# Editing an antibody against a DUF5335 family protein

A leucine just past the end of a helix was the landmark of this site, offering a hydrophobic side chain beside the polar backbone of the helix's last turn. Strands and loops made up the rest of the surface. The target was a DUF5335 family protein from Pseudonocardia, possibly a single domain of it, and the binder was an antibody Fv.

Target sequence: MSESGAKSAHDDWRRTLDQLTAEHLGDKVTIELVDPTLGHQHEAEQKPFAYANYDHKDDVVIVAVGQDSPDEPILRHMVWHPKEINVADDPSLPPAFRVVEPDGTTTLVTFFHQTVPA

Starting binder: VH: EVQLVESGAEVKKPGASVKVSCKASGYTSPINFMHWVRQAPGQRLEWMGWIIPSSGVTKYSQKFQDRVTITRDTSASTAYMELSSLRSEDTAIYYCARLDIDIDDDSGGNLLFKLFYWGQGTLVTVSS VL: QSALTQPASVSGSPGQSITISCTGTSSDIGRYDLVSWFQQHPGKAPKLMLYDVSSRASGVSSRFSGSKSGNTASLTISGLQAEDEADYYCSSYRKGAGWVFGGGTKLTVL

Backbone model:
Amino acid sequence: MSESGAKSAHDDWRRTLDQLTAEHLGDKVTIELVDPTLGHQHEAEQKPFAYANYDHKDDVVIVAVGQDSPDEPILRHMVWHPKEINVADDPSLPPAFRVVEPDGTTTLVTFFHQTVPA
Amino acid sequence: EVQLVESGAEVKKPGASVKVSCKASGYTSPINFMHWVRQAPGQRLEWMGWIIPSSGVTKYSQKFQDRVTITRDTSASTAYMELSSLRSEDTAIYYCARLDIDIDDDSGGNLLFKLFYWGQGTLVTVSS
Amino acid sequence: QSALTQPASVSGSPGQSITISCTGTSSDIGRYDLVSWFQQHPGKAPKLMLYDVSSRASGVSSRFSGSKSGNTASLTISGLQAEDEADYYCSSYRKGAGWVFGGGTKLTVL
């Protein structure tokens, strides 16, 4: 694979995550870590979404969330050396994307509008 | 402190194009939006579009989408707005304005900041 | 795209309080706490006064306060002073459209 081909793929990830960040400003987000062996865990549940980006220099996806109270830790969820990034395209499901690591570990990020219908 | 410095005033003829630059200095948040906003003499602010400099993703207002191109040079920390097919009604001050999104964890709490910074403005005069 | 709605002008006397409204929709002001207010004196660039509805920018007097209810944000200036005479703009994020500005309000101090 050529150098220009790898750079173009990383530019696509950067664009995708910046578009998701712009589209979901002000939303809440849930971050789940899905391990093929251990099942899944919630890393963040319904927290204020700050941004998602791809840092090309360090080859890392960063999903940043704020907190609902000062008691809670800051979360910058990092996925090092991602293998693939997929955006959900089914409009019947909540907006989401996933980042897959080489070992199959998957980070699933789901967006929620702050106002939930009763 | 964040500063946005725009290029100097321009005088153009109808039908020409103009390219205004906006150089940022100081802290840069992980995500920011560089907006272009114009203000014709005696008129109110009018949004033209934005770019996310990290990726080059843009969005344009429907009014300008056929004539405006917003670009950036990340190595120079500079955004550009080019407006083509100029008309006399395009005479205005053109501002860049940057919205930063960041988390400040130094204050003992997690604060999500959405701050705007403005350039000094670039006067573009279109005269026949 | 439509601007956020502001009154064209408001006026007040020194020492009074005034309020400038900014009305949007459920897709912007009603959805997000992302309202900013800008002050612009003639011939100068806009200056950030308030962000995130009610937070004051550095160096901005406590005479300036902000709030919102439903789809309407408000800027209140108490203890009105001559130097407050300026144009005031609101902005918000609108889902699907990006950032939008109000049409501006001219504040006159009589």

All structures and binding outcomes here came from computer prediction, and none was measured in an experiment. Binder residues are marked HC (heavy chain) or LC (light chain) and numbered sequentially along each chain, without an antibody numbering scheme. Unmarked residues belong to the target.

In the starting model, HC Phe33, HC Ile101 and LC Tyr32 surrounded that leucine, Leu25. CDR-H2 lay along the helix from Arg14 to Ala22, CDR-H1 reached Tyr51, and CDR-H3 covered Ala50, Ile74 and Arg76. Each step edited the best design so far, called the template, and was compared with it.

## Step 1: HC Ile31Val + Leu112Val

The pair HC Ile31Val + Leu112Val ranked better than the starting design. In CDR-H1, HC Ile31 had rested against Thr21 and Tyr51, whereas valine kept Tyr51 and met Asn53 instead. In CDR-H3, HC Val112 retained the leucine's contact with Ala50 and added Pro48. Nearby, HC Asp102 gained a salt bridge to Arg76.

Each edit removed a carbon while keeping the side chain hydrophobic, which may have let the loops settle against the strands. Neither could be credited alone. Both entered the template.

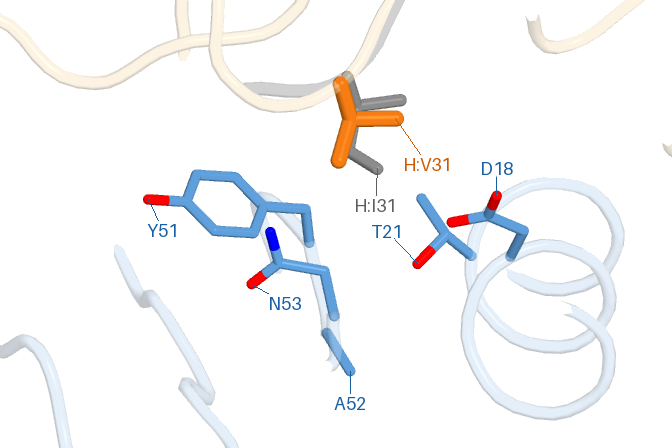
HC Ile31Val near target Thr21, Tyr51 and Asn53, with the old side chain gray, the new one orange and target residues blue. In every panel, a dashed line is a polar contact in that particular model; the discussion ignores those that don't recur across predictions.

## Step 2: HC Leu111Glu

HC Leu111Glu was computed to be strongly unfavorable. This CDR-H3 leucine had only grazed Pro48 and Gln67, and the variant could not be placed reliably on the target, so it offered no new contacts to inspect. Glutamate is costly to shield from water and can alter a loop's preferred shape, but such a slight original contact did not explain so large a loss. The template was kept.

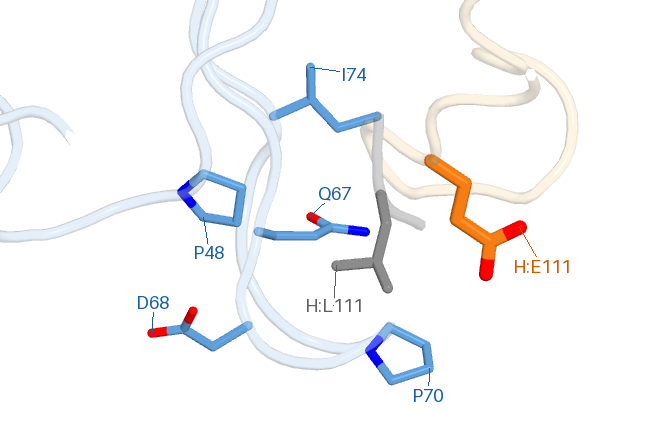
HC Leu111Glu near target Pro48, Gln67 and Ile74, with the variant laid onto the earlier design's pose.

## Step 3: LC Gly30Trp

With LC Gly30Trp, predicted affinity was much higher. Yet this CDR-L1 position merely brushed Val116, both as glycine and as tryptophan. Elsewhere, HC Asn110 came against Ile74, and LC Asp33 lost a hydrogen bond to Gln114.

Replacing glycine restricts the backbone, so an effect on loop shape was conceivable, but the contacts did not account for the gain. The edit was carried forward.

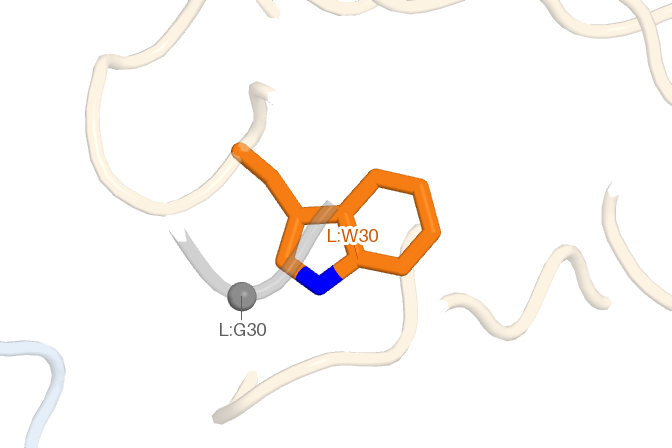
LC Gly30Trp, with the old binder laid onto the new pose and no target residue close enough to draw.

## Step 4: LC Tyr93Lys

LC Tyr93Lys produced a far better predicted binder. The CDR-L3 tyrosine had leaned on Leu25 and hydrogen-bonded to the backbone of Ala22. Lysine preserved both interactions and extended the hydrogen bonding to the backbones of Glu23 and Leu25.

The end of a helix presents carbonyl oxygens that lack partners within the helix. Lysine's positive, flexible tip probably capped them, while its hydrocarbon stem lay beside the leucine. Neighbors also closed in: HC Lys114 on Leu25, LC Leu34 on Gly26 and LC Ala97 on Ala22. HC Ser55 lost a backbone hydrogen bond to Asp18, and HC Asn110 left Ile74. This variant became the template.

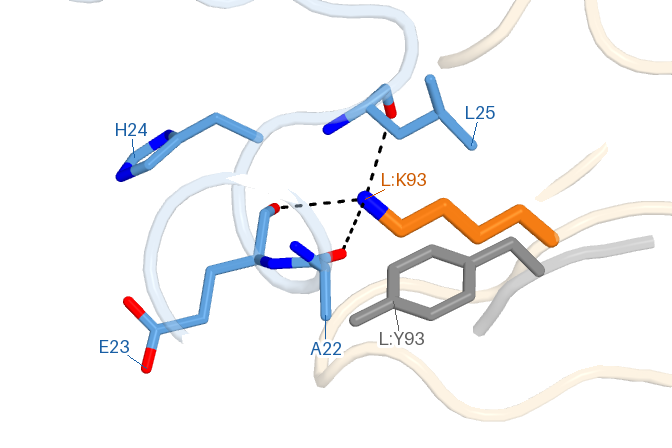
LC Tyr93Lys beside target Ala22, Glu23, His24 and Leu25.

## Step 5: LC Arg31Tyr

LC Arg31Tyr left predicted affinity essentially unchanged. Both side chains lay against His113 from CDR-L1, and the tyrosine variant added a backbone hydrogen bond to it, while HC Asn110 returned to Ile74. Arginine and tyrosine both offer flat groups to a histidine ring, which may be why they were interchangeable. The template retained arginine.

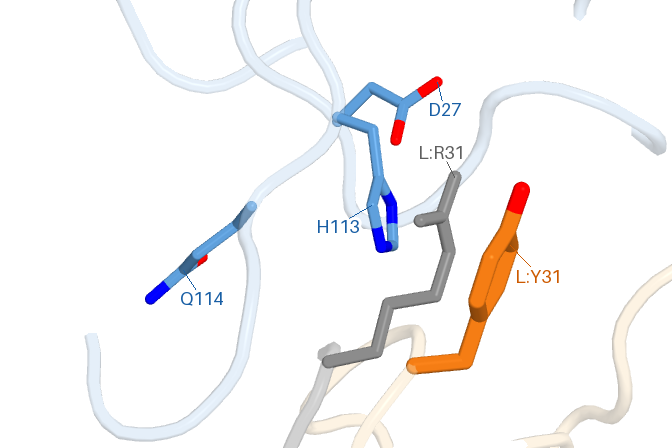
LC Arg31Tyr near target Asp27, His113 and Gln114.

## Step 6: HC Gly108Ser

The HC Gly108Ser variant scored level with the template. Neither residue made a lasting contact with the target, so this part of CDR-H3 apparently had room for a small polar side chain but no partner for it. The edit was not kept.

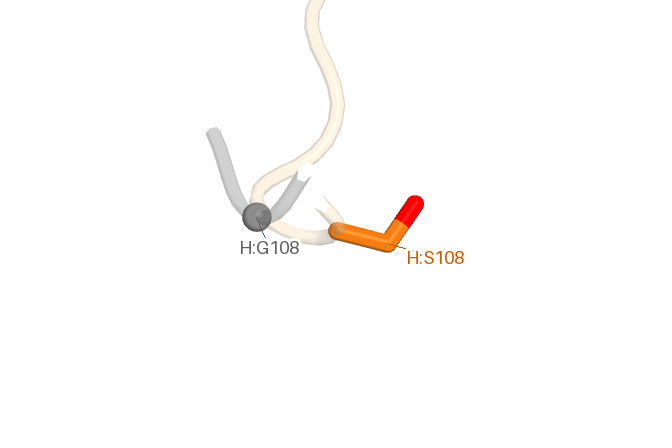
HC Gly108Ser, with the old binder laid onto the new pose and no target residue within drawing range.

## Step 7: HC Lys114Arg

HC Lys114Arg was computed to be roughly neutral. The CDR-H3 lysine had lain against Leu25, whereas arginine hydrogen-bonded to the backbone of Phe49. LC Tyr32 also lost touch with Gly26, and LC Trp99 with Leu25. The new polar bond may simply have offset the lost packing. Lysine stayed.

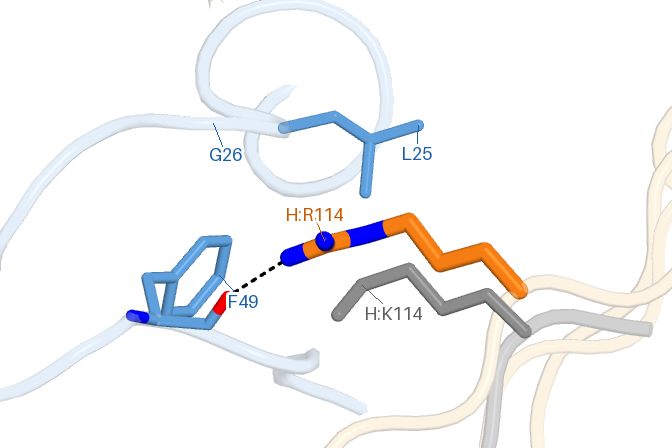
HC Lys114Arg near target Leu25, Gly26 and Phe49.

## Step 8: HC Val112Leu

Restoring the original residue with HC Val112Leu ranked about the same as the template. Valine and leucine each covered Ala50, suggesting that either aliphatic side chain served. This hinted that the gain in step 1 owed more to HC Val31, although the light chain had changed in between. The template kept valine.

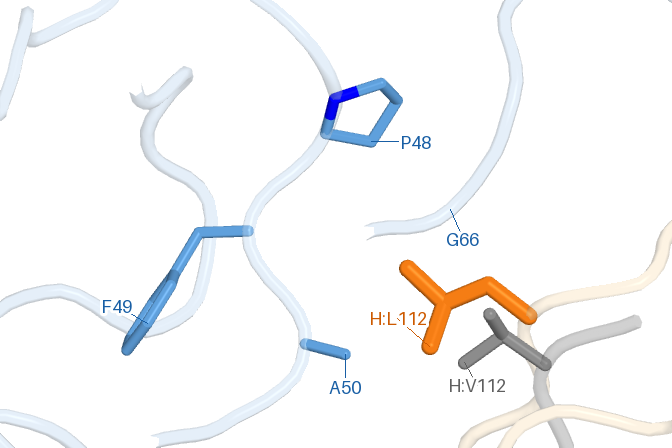
HC Val112Leu near target Pro48, Phe49, Ala50 and Gly66.

## Step 9: HC Leu111Glu + LC Trp30Gly

Together, HC Leu111Glu + LC Trp30Gly scored about even with the template. HC Leu111 had by then settled on Ile74, which glutamate only skimmed. LC Trp30 had no steady contact, and glycine just brushed Thr115. HC Asn110 gained contact with Ile74 and a hydrogen bond to the backbone of Glu72.

Steps 2 and 3 would have suggested a heavy loss from either edit. Perhaps LC Lys93 now anchored the complex well enough to make both positions less important, though the contacts could not establish this. Neither edit was adopted.

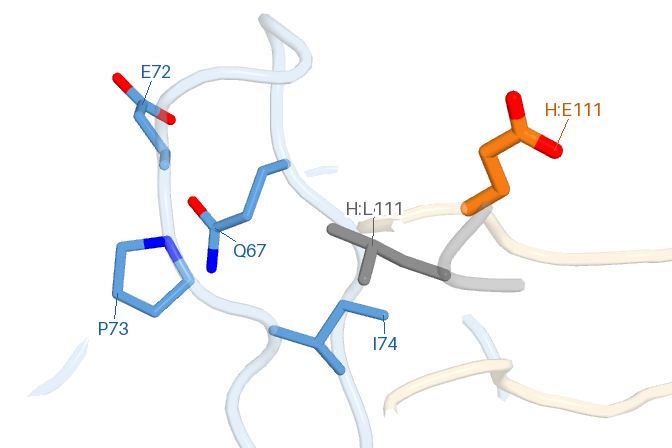
HC Leu111Glu near target Gln67, Glu72, Pro73 and Ile74.

## Step 10: HC Ser55Asp

HC Ser55Asp gave a much poorer predicted binder. The CDR-H2 serine had nestled against Arg14, Arg15 and Asp18, with a hydrogen bond to Asp18. With aspartate, no dependable binding pose emerged.

The arginines might have seemed to invite a negative charge. However, the edit replaced a hydroxyl that could donate to Asp18 with a carboxylate that would repel it, the likely cause of the loss. Serine remained.

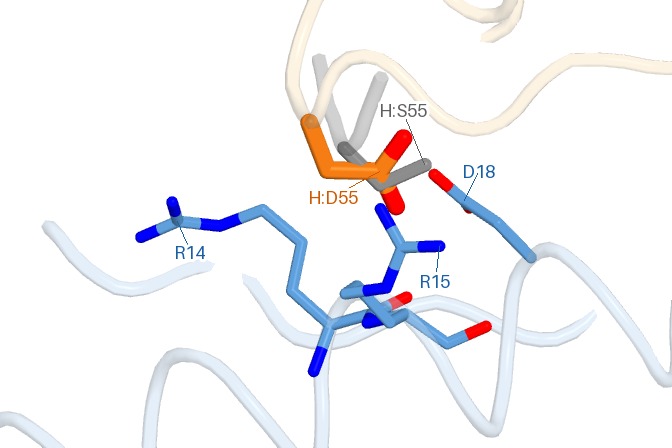
HC Ser55Asp near target Arg14, Arg15 and Asp18, with the variant laid onto the earlier design's pose.

## Step 11: HC Ser54Lys + Val57Ile

Predicted affinity was far lower with HC Ser54Lys + Val57Ile. In the template, HC Ser54 hydrogen-bonded to Asp18, and HC Val57 sat against Arg15 and Gln19. The variant's position on the target was uncertain.

Lysine could in principle pair with Asp18, but it was much longer than serine and brought positive charge toward the arginines. Isoleucine might also have crowded the helix. Neither edit was tested alone, so the cause remained open, and both were dropped.

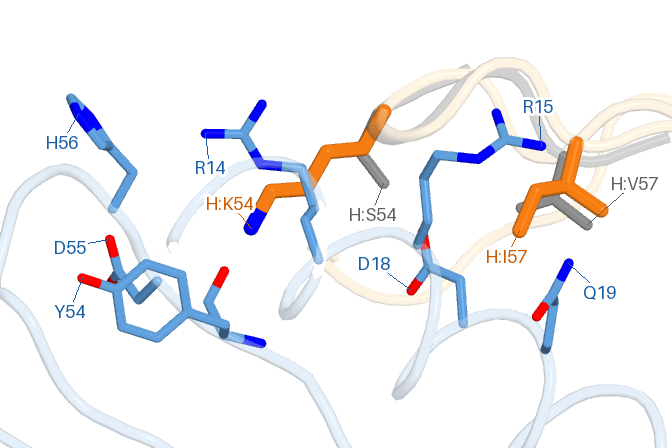
HC Ser54Lys + Val57Ile near target Arg14, Arg15, Asp18 and Gln19, with the variant laid onto the earlier design's pose.

## Step 12: HC Leu111Glu + Lys114Arg

HC Leu111Glu + Lys114Arg ranked alongside the template. Glutamate gave up the leucine's contact with Ile74 and found no steady partner, while arginine again exchanged Leu25 for the backbone of Phe49. HC Phe33 met Leu25, and HC Asp105 met Ile74. LC Lys93 lost its hydrogen bond to Leu25 but pressed against Glu23, and LC Trp99 left Leu25.

Since the arginine alone had been neutral, the glutamate again appeared tolerable, and its penalty in step 2 seemed specific to that earlier design. The template was unchanged.

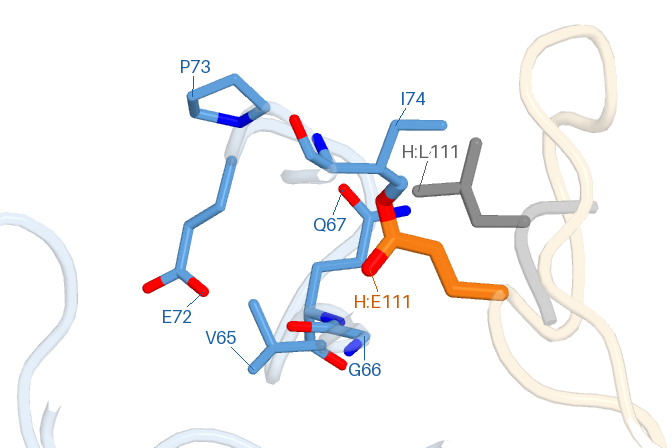
HC Leu111Glu near target Gln67, Glu72, Pro73 and Ile74.

## Step 13: LC Leu34Ile

LC Leu34Ile made no appreciable difference to predicted affinity. Both isomers covered Leu25 and Gly26 from CDR-L1, so hydrophobic bulk seemed to matter more here than where the side chain branched. Leucine was retained.

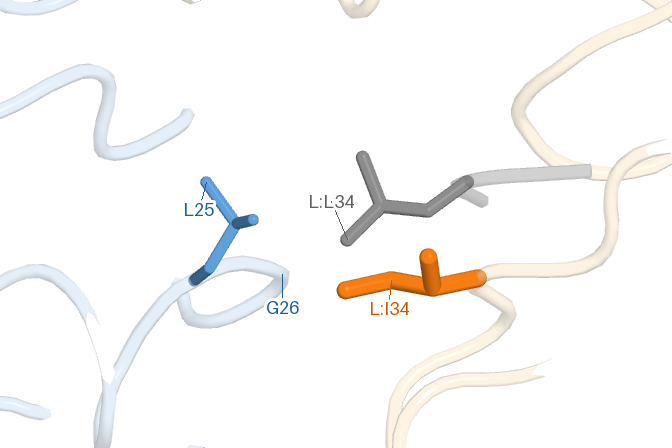
LC Leu34Ile beside target Leu25 and Gly26.

## Step 14: LC Lys93Phe

The LC Lys93Phe variant scored far below the template. Phenylalanine still touched Leu25, but the hydrogen bonds to the backbones of Ala22, Glu23 and Leu25 vanished. HC Lys114 and LC Trp99 left Leu25, and LC Ala97 left Ala22. New contacts from HC Phe33 to Leu25, HC Asp105 to Ile74 and LC Trp30 to Gln114 did not compensate.

Tyrosine, lysine and phenylalanine all reached the leucine, so lysine's advantage most plausibly came from its charged, hydrogen-donating tip. The template kept lysine.

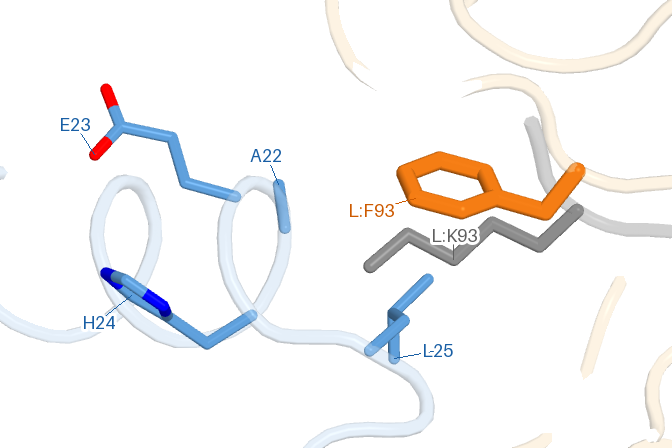
LC Lys93Phe beside target Ala22, Glu23, His24 and Leu25.

## The best design

The design from step 4 was the best overall, carrying HC Ile31Val + Leu112Val and LC Gly30Trp + Tyr93Lys. It was a far better predicted binder than the start, with a confidently modelled interface.

Final sequence: VH: EVQLVESGAEVKKPGASVKVSCKASGYTSPVNFMHWVRQAPGQRLEWMGWIIPSSGVTKYSQKFQDRVTITRDTSASTAYMELSSLRSEDTAIYYCARLDIDIDDDSGGNLVFKLFYWGQGTLVTVSS VL: QSALTQPASVSGSPGQSITISCTGTSSDIWRYDLVSWFQQHPGKAPKLMLYDVSSRASGVSSRFSGSKSGNTASLTISGLQAEDEADYYCSSKRKGAGWVFGGGTKLTVL

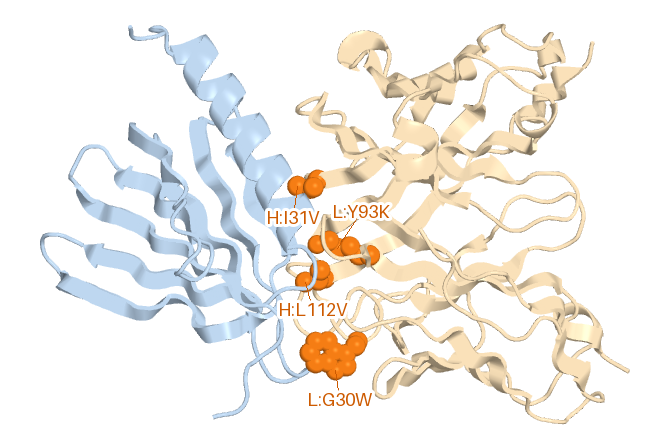
The whole final complex, with the target pale blue, the binder pale orange and side chains that differ from the start as orange spheres.

## What this target wants from a binder

The predictions favored lysine at LC 93, bonding to the backbone at the helix end, with HC Ile101, LC Leu34 and LC Trp99 giving hydrophobic cover to Leu25. Along the helix, they favored keeping the small hydroxyls of HC Ser54 and HC Ser55 beside Asp18, with HC Phe33 and HC Trp50 over Ala22.

On the strands, the best model placed aliphatic side chains at HC 31, HC 103 and HC 112 against Tyr51, Ile74 and Ala50, and paired HC Asp105 with Arg76. LC 31, LC 34, HC 108, HC 112 and HC 114 tolerated the replacements tried. The computed benefit of LC Trp30 and the penalty of HC Glu111 both appeared to depend on the surrounding design.

The predictions argued against an aromatic ring in place of LC Lys93, a carboxylate at HC 55 facing Asp18, and the combined enlargement of HC 54 and HC 57.